Designing a minibinder against 5-formyltetrahydrofolate cyclo-ligase, one step at a time

The target is 5-formyltetrahydrofolate cyclo-ligase from a Limisphaerales bacterium, and the binder is a small protein of 85 residues.

Target sequence: MVKPDAQPLSKVNLRNFYRRILRALPAKKRERDSVTLCEIISMLDDWRRACVVMLYVAMSDEPDLTPLFLLGVKMGKVCVLPAYIATSDTYCARVVTDLKTQLRRGHLGILEPIASCPIVDPREIDLVLVPGLAFDRRGVRLGRGKGYFDKFLVGLRATKCGVAFNEQVIDTLPADPHDVKMDLLVTPAGVIKFSK

Starting binder sequence: MNEFLVKVFDILLEEGLEVPTEEFVDEFKKEMKKLAEEMDEEALLLFMRLYTLIVKAYDKGKFTKENFEELKKLREEFNKYMKKQ

Predicted structure:
Amino acid sequence: MVKPDAQPLSKVNLRNFYRRILRALPAKKRERDSVTLCEIISMLDDWRRACVVMLYVAMSDEPDLTPLFLLGVKMGKVCVLPAYIATSDTYCARVVTDLKTQLRRGHLGILEPIASCPIVDPREIDLVLVPGLAFDRRGVRLGRGKGYFDKFLVGLRATKCGVAFNEQVIDTLPADPHDVKMDLLVTPAGVIKFSK
Amino acid sequence: MNEFLVKVFDILLEEGLEVPTEEFVDEFKKEMKKLAEEMDEEALLLFMRLYTLIVKAYDKGKFTKENFEELKKLREEFNKYMKKQ
């Protein structure tokens, strides 16, 4: 069947495609690749130098960075996690030192820091580890489409490190002029640094 | 933790296990997860680095020469870590 006018895939269609790819990955492979990703990130100069690092609490189809979070705390870094703010439809960054006692289910059922965790000014963050559905080889990120994390990234001075399984990398994604690009991308295959 | 890692290094380097099984990989991950909170920074790094080498060998069906040399270096780092304890 010939497609009329050879329309490129929309962001919605690409999101659905990558959700299917991620659901098809064996759970054990995701677990193994997640530890590999943590090890690679731990060796980056950007990681070693960062005093304040933003991580994320992984959804089931995202790389699980729990070992890296634990390492960051042991290194004396200020490790922050996103917490949703309903009044502004955006995230704040809260300091977490103990994943067992300082998380609760929040917005959309996602684990987030409890309210007693101190808020950090986003301008103080040195490194942000950024999940997504897909990344391309220019640093374009395809997010989940809700825009909350995208809003948080806008204007952020931190180094932005995309974190992805190998299956989430594509040559080219559709990009809007205002999309926030990554500074580097880490996959189990290695590190891609993008031009400043 | 140190007894587990000594045993793993012995299996891989002294007993000559050429290819880690999926069960070996799974057991290593399980032990790392169990011990991660009590490890110090250096121990957790050693665990993650060793795990990565084991996974690479499992995926390729063998230890490459490069990865086997890295495994030997990692054992020496572990021995130094143990002497500091």
């Amino acid at each position: 069947m010939v497609k009329p006018d050879a329309q490129p895939l929309s962001k919605v269609n690409l999101r659905n495609f990558y959700r299917r790819i991620l659901r098809a990955l064996p759970a054990k492979k995701r677990e193994r690749d997640s530890v590999t990703l943590c090890e690679i990130i731990s060796m980056l100069d950007d990681w070693r130098r960062a005093c304040v690092v933003m991580l994320y609490v992984a959804m089931s189809d995202e790389p699980d960075l729990t070992p890296l979070f634990l390492l960051g705390v042991k290194m004396g870094k200020v490790c922050v996690l996103p917490a949703y703010i309903a009044t502004s439809d955006t995230y704040c960054a809260r300091v977490v030192t103990d994943l067992k006692t300082q998380l609760r289910r929040g917005h959309l059922g996602i684990l987030e820091p409890i309210a007693s965790c101190p808020i950090v000014d986003p301008r103080e963050i040195d490194l942000v580890l950024v999940p997504g559905l897909a990344f391309d080889r220019r640093g374009v990120r395809l997010g989940r489409g809700k825009g909350y994390f995208d809003k948080f990234l806008v204007g952020l001075r931190a180094t932005k490190c995309g974190v992805a399984f190998n299956e989430q990398v594509i040559d080219t994604l559709p990009a809007d002029p205002h999309d926030v690009k990554m500074d580097l991308l880490v996959t189990p295959a290695g590190v891609i640094k993008f031009s400043k | 933790m140190n007894e587990f890692l000594v045993k793993v290094f012995d299996i891989l380097l002294e007993e000559g296990l050429e290819v880690p099984t999926e069960e070996f990989v799974d057991e290593f991950k399980k032990e790392m997860k169990k011990l991660a909170e009590e490890m110090d920074e250096e121990a957790l790094l050693l665990f993650m680095r060793l795990y990565t080498l084991i996974v690479k060998a499992y995926d390729k069906g063998k230890f490459t020469k490069e990865n086997f040399e890295e495994l030997k270096k990692l054992r020496e780092e572990f021995n130094k870590y143990m002497k500091k304890q």

Every structure and every effect on binding described here is computed from predicted models; none has been measured.

What happens if two neighboring positions on the binder's third helix both become lysine? The substitutions are Glu41 to Lys and Leu44 to Lys. In the starting design, Glu41 packs against the target's Leu71 and Met75, while Leu44 sits against the target's Leu70, Leu71 and Lys74.

The pair is strongly disfavored by the calculation, and the starting design remains the running best. The model finds no dependable placement for the altered binder, so there are no new contacts to read. A likely reason is that two positive charges suit neither the nonpolar side chains here nor the target's own Lys74. Since the two arrive together, their shares of the damage cannot be separated.

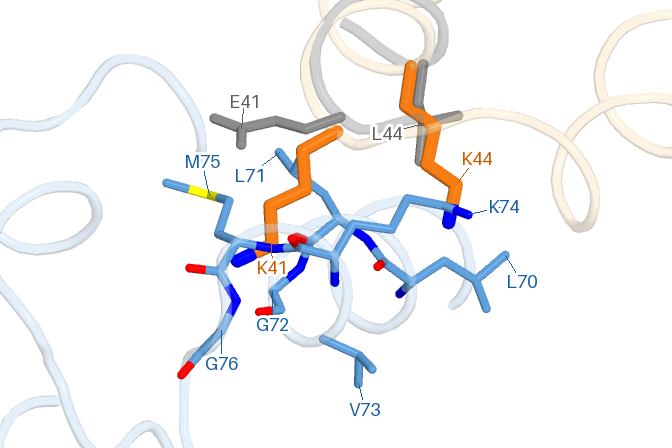
Leu44 to Lys and Glu41 to Lys, laid onto the earlier design's pose near the target's Leu70, Leu71, Lys74 and Met75, with the old side chains gray, the new ones orange and the target's residues blue. Each close-up shows one of several predicted models, with close polar atoms joined by dashes; the discussion ignores those that don't recur across predictions.

Can a charged side chain stand in for a nonpolar one in the middle of the second helix? The substitution is Met32 to Arg. Met32 packs on the target's Val35.

Predicted affinity is far lower, and Met32 stays. Once more the model cannot settle on a trustworthy way for the two proteins to meet. The probable cause is polarity: arginine brings a full charge to a spot where methionine offers a nonpolar surface to a nonpolar valine.

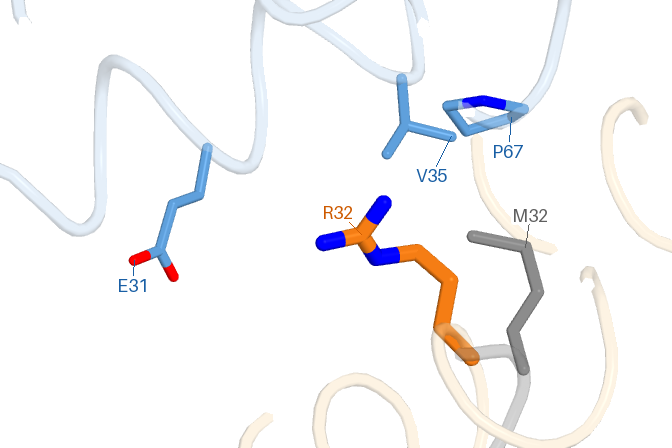
Met32 to Arg, laid onto the earlier design's pose, with the target's Glu31, Val35 and Pro67.

Does the sign of the charge matter near the end of the second helix? The substitution is Glu37 to Lys. Glu37 does several things at once: it packs on the target's Leu70, its backbone hydrogen-bonds to the target's Lys74, and its side chain forms a salt bridge with the target's Lys100.

The modelled interface deteriorates, plainly though not drastically, and Glu37 is kept. Lys37 holds on to the backbone hydrogen bond with Lys74 but loses both the packing on Leu70 and the salt bridge. Elsewhere, the binder's Leu45 gains packing on the target's Met43, which evidently does not make up the difference. The simplest inference is about charge: a lysine cannot pair with the target's Lys100 as a glutamate can.

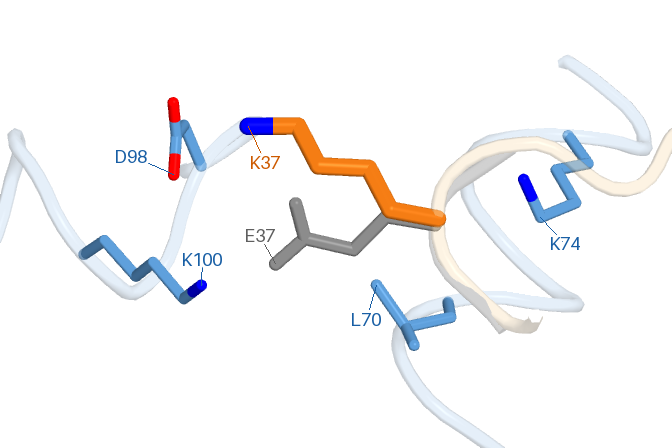
Glu37 to Lys, with the target's Leu70, Lys74, Asp98 and Lys100.

What might a larger nonpolar side chain do where the second helix carries only a methyl group? The substitution is Ala36 to Ile. Ala36 touches the target through its backbone alone, in a hydrogen bond to Lys74.

The calculation favors the change, and the design with Ile36 becomes the running best. The backbone hydrogen bond survives, and the new side chain packs on the target's Pro67 and Leu70. The binder's Thr52 also picks up contact with the target's Glu39, while the binder's Lys29 gives up a salt bridge with the target's Glu31. The gain probably comes from nonpolar surface covering nonpolar surface, which alanine is too small to provide.

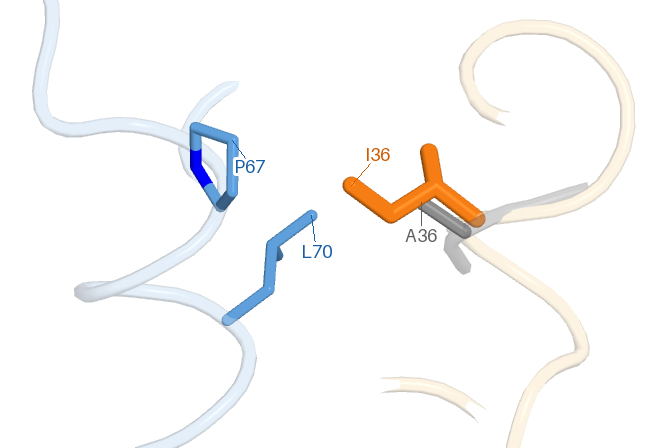
Ala36 to Ile, with the target's Pro67 and Leu70.

If size helps at position 36, does an aromatic ring help more? The substitution is Ile36 to Tyr. Ile36 packs on the target's Pro67 and Leu70 and keeps its backbone hydrogen bond to Lys74.

Here predicted binding is essentially unchanged, so the running best keeps Ile36. Tyr36 makes the same contacts as the isoleucine did. Nearby, the binder's Glu37 gains a salt bridge with the target's Lys100 and loses its backbone hydrogen bond to Lys74. It seems that either side chain is large enough to cover this nonpolar patch, and the tyrosine's ring adds nothing the calculation can detect.

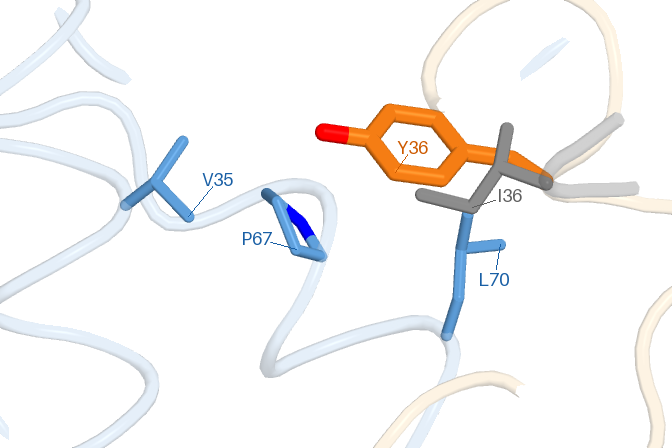
Ile36 to Tyr, with the target's Val35, Pro67 and Leu70.

Would an aromatic ring be welcome on the third helix instead? The substitution is Met48 to Tyr. Met48 packs on the target's Cys38 and Glu39.

This one is predicted to diminish binding severely, and Met48 remains in the running best. The model no longer offers a pose worth relying on, so the contacts cannot say what goes wrong. One possibility is that the space suits a slim, flexible methionine better than a bulky, rigid ring.

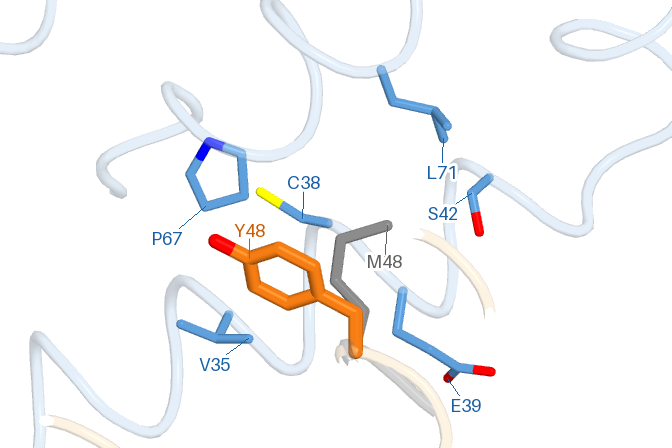
Met48 to Tyr, laid onto the earlier design's pose, with the target's Val35, Cys38, Glu39, Ser42, Pro67 and Leu71.

How much does a single acidic residue near the start of the second helix contribute? The substitution is Glu22 to Ala. Glu22 forms a salt bridge with the target's Lys28.

Removing the acid is expected to reduce affinity, and Glu22 is retained. Ala22 has no lasting contact with the target. The surroundings shift a little: the binder's Lys29 forms a salt bridge with the target's Glu31, and its Tyr58 packs on the target's Arg32, while Thr52 loses its contact with Glu39. Those gains do not offset the change, and the lost charge pairing with Lys28 is the likeliest reason.

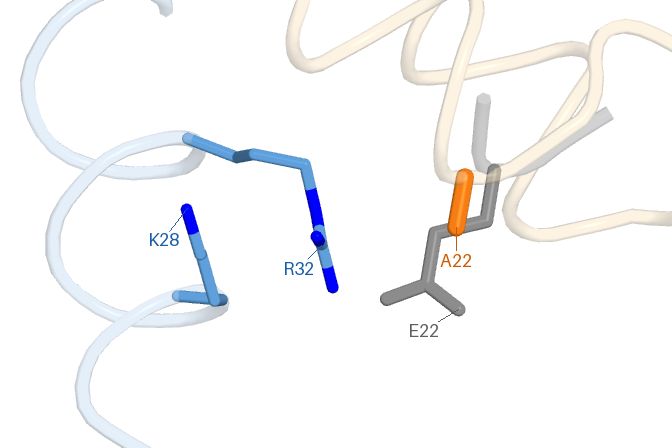
Glu22 to Ala, with the target's Lys28 and Arg32.

Back at position 41, is it enough to keep the acid but shorten it? The substitution is Glu41 to Asp. Glu41 still packs on the target's Leu71 and Met75 in the running best.

Predicted affinity is lower, and the glutamate stays. Asp41 now packs on the target's Lys74 and Met75, and no longer on Leu71. The binder's Leu45 loses its own contact with Leu71 too. The shorter side chain probably covers less of the nonpolar surface while still bringing a negative charge to it.

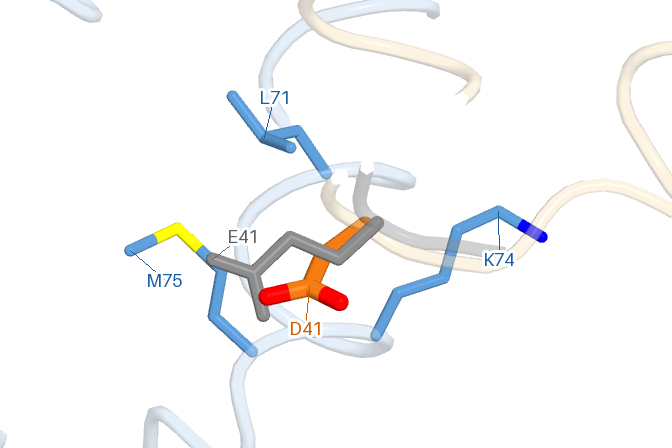
Glu41 to Asp, with the target's Leu71, Lys74 and Met75.

And if the charge at position 41 is taken away altogether? The substitution is Glu41 to Ala, starting from the same glutamate packed on Leu71 and Met75.

The modelled interface improves, and the design with Ala41 is the new running best. This is worth a pause, because the alanine touches less than the glutamate did: it packs only on the target's Lys74. Counting contacts would have suggested the opposite. A reasonable inference is that a charged group resting on nonpolar side chains, with no salt bridge in return, costs more than its contacts repay.

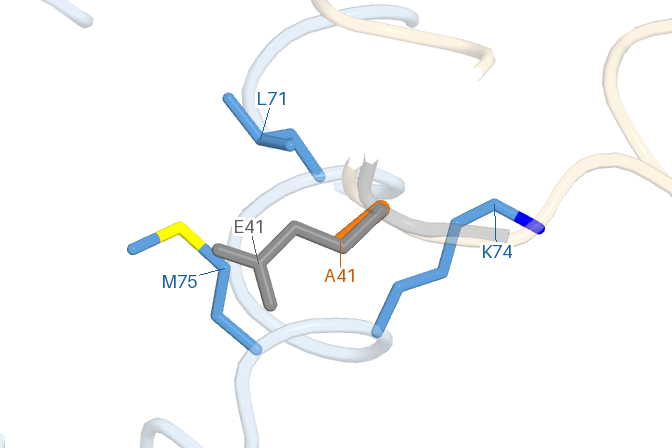
Glu41 to Ala, with the target's Leu71, Lys74 and Met75.

Does the hydroxyl of a tyrosine on the third helix do any work? The substitution is Tyr51 to Phe. Tyr51 packs on the target's Arg32 and Val35.

The calculation sees no real difference, and Tyr51 is carried on. Phe51 packs on the same two target residues. The aromatic ring, which both side chains share, appears to be what matters here, with the hydroxyl contributing little.

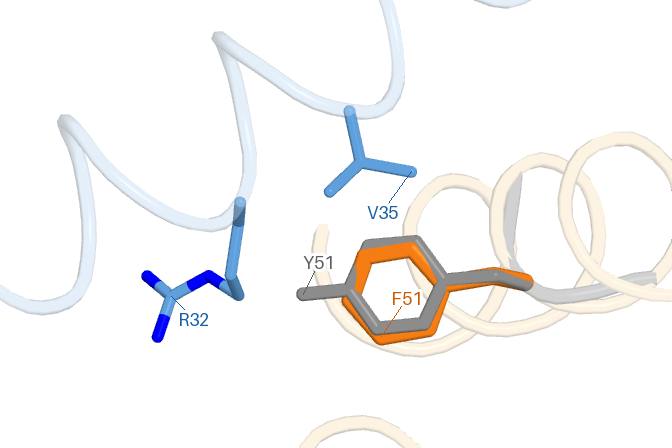
Tyr51 to Phe, with the target's Arg32 and Val35.

What if two positions on the second helix turn aromatic together? The substitutions are Lys29 to Tyr and Met32 to Phe. In the running best, both Lys29 and Met32 pack on the target's Val35.

Together they are predicted to boost binding, and the design carrying both becomes the running best. Tyr29 packs on the target's Glu31 and Val35, and Phe32 on Val35 and Pro67, so each reaches one more target residue than its predecessor. The binder's Asp26 also gains a salt bridge with the target's Arg32, though Ile36 loses its backbone hydrogen bond to Lys74. Broader aromatic surface against Val35 and Pro67 is a plausible source of the benefit, but this step does not show which substitution matters more.

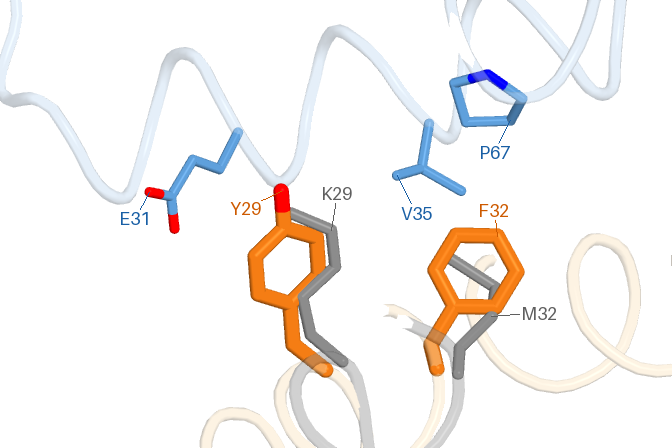
Lys29 to Tyr and Met32 to Phe, with the target's Glu31, Val35 and Pro67.

Could a smaller, more polar ring serve at position 29, alongside a change in the loop that follows the helix? The substitutions are Tyr29 to His and Asp40 to Thr. Tyr29 packs on the target's Glu31 and Val35, while Asp40 only grazes the target's Lys74.

Predicted binding stays level, and the running best is left as it was. His29 forms a hydrogen bond to Glu31 and packs on it, but gives up Val35. Thr40 grazes Lys74 just as the aspartate did. Perhaps the new polar contact roughly balances the lost nonpolar one, although with two substitutions made at once, small opposing effects could be hidden.

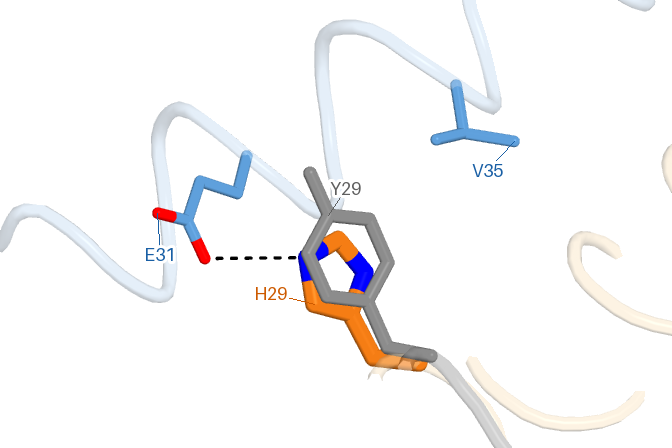
Tyr29 to His, with the target's Glu31 and Val35.

Now that the neighboring helix has changed, does the hydroxyl at position 51 matter after all? The substitution is again Tyr51 to Phe, and Tyr51 still packs on the target's Arg32 and Val35.

The answer repeats itself: no meaningful change in predicted affinity, and Tyr51 is kept. Phe51 again packs on Arg32 and Val35. The same result in two versions of the binder strengthens the inference that the ring counts and the hydroxyl hardly does.

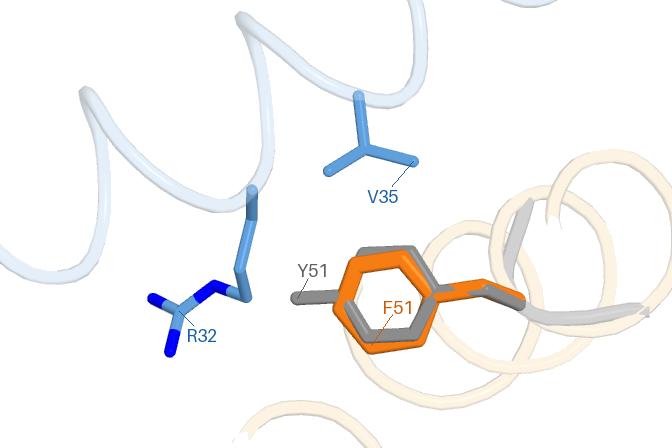
Tyr51 to Phe in the later running best, with the target's Arg32 and Val35.

What follows from reversing the charge at position 37 while also removing the ring at position 51? The substitutions are Glu37 to Lys and Tyr51 to Thr. Glu37 now hydrogen-bonds through its backbone to the target's Lys74 and packs on Lys100; Tyr51 packs on Arg32 and Val35.

The combination is disfavored by the calculation, and neither substitution is carried forward. Lys37 places a positive charge close to the target's Lys100, and Thr51 packs only on Val35, no longer on Arg32. There are gains as well, with the binder's Lys33 forming a salt bridge with the target's Glu31 and Met48 packing on Pro67, but they do not rescue the design. Repulsion between like charges probably contributes, in keeping with the earlier test of Lys37 alone; how much the threonine adds remains unknown.

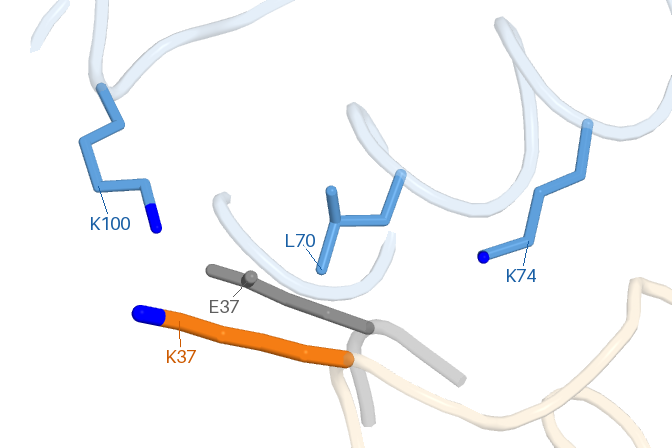
Glu37 to Lys, with the target's Leu70, Lys74 and Lys100.

Can position 29 pair with an acid while position 41 regains some bulk, this time without charge? The substitutions are Tyr29 to Arg and Ala41 to Leu. Tyr29 packs on the target's Glu31 and Val35, and Ala41 on Lys74.

Predicted affinity falls sharply, and the running best keeps Tyr29 and Ala41. Yet the new side chains look busy: Arg29 packs on Glu31 and forms a salt bridge with it, and Leu41 packs on Leu71, Lys74 and Met75. The losses lie elsewhere. The binder's Glu22 and Asp26 both lose salt bridges with the target's Arg32, and Glu37 loses its backbone hydrogen bond to Lys74. Those broken charge pairs may explain part of the drop, but the contacts do not reveal which substitution is responsible.

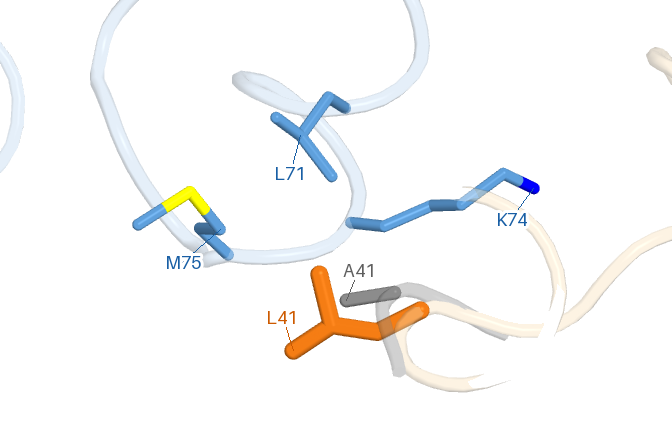
Ala41 to Leu, with the target's Leu71, Lys74 and Met75.

Finally for the acids of the second helix, does length matter at position 26? The substitution is Asp26 to Glu. Asp26 packs on the target's Lys28 and forms salt bridges with both Lys28 and Arg32.

Binding is predicted to be about the same, and the aspartate stays. Glu26 keeps the packing and the salt bridge with Lys28 but loses the one with Arg32, and the binder's Glu22 loses its salt bridge with Arg32 as well. That these losses cost so little is not explained by the contacts; the retained negative charge beside Lys28 may be the more important feature.

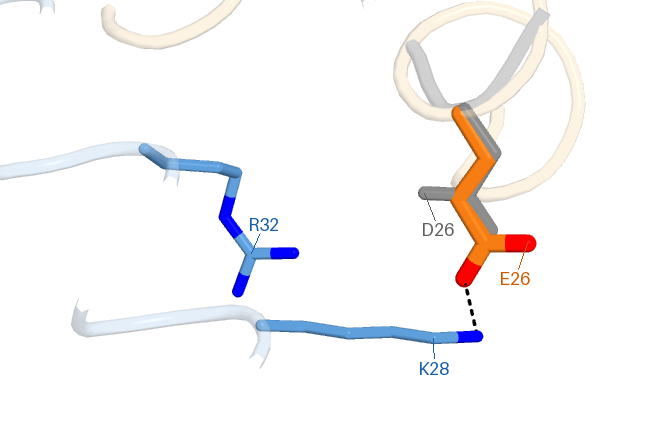
Asp26 to Glu, with the target's Lys28 and Arg32.

The best design overall is therefore the one carrying Tyr29, Phe32, Ile36 and Ala41, and its predicted affinity is far higher than that of the starting design.

Final binder sequence: MNEFLVKVFDILLEEGLEVPTEEFVDEFYKEFKKLIEEMDAEALLLFMRLYTLIVKAYDKGKFTKENFEELKKLREEFNKYMKKQ

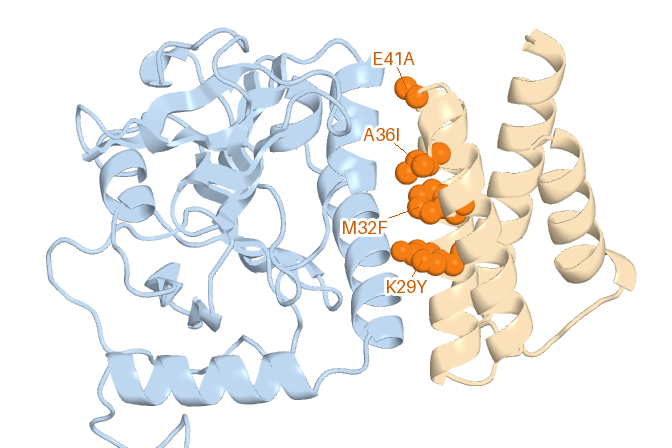
The whole final complex, with the target pale blue, the binder pale orange and the side chains that differ from the start shown as orange spheres.

What, then, does this target want from a binder? The predictions favor a nonpolar center with acids around it. On the second helix, position 36 calls for a sizeable nonpolar or aromatic side chain against Pro67 and Leu70; isoleucine and tyrosine do equally well. Position 32 should stay nonpolar to meet Val35, and arginine there is to be avoided. Phenylalanine at 32 and tyrosine at 29 are favored as a pair, and histidine at 29 appears tolerated.

On the third helix, position 41 favors small, uncharged alanine over glutamate, and glutamate over aspartate. Leucine there has been tried only beside Arg29, so its own effect is open. Leu44 is best left nonpolar, though its change to lysine was never tested apart from Lys41. Position 48 favors methionine over tyrosine, and position 51 suits an aromatic ring, with or without a hydroxyl.

Charge belongs where the target is basic. An acid at position 22 is favored over alanine, position 26 accepts either aspartate or glutamate near Lys28, and position 37 favors glutamate over lysine, close to Lys100. Above all, the predictions advise against putting positive charge near the target's lysines or on its nonpolar patch, and against judging a substitution by how many contacts it makes.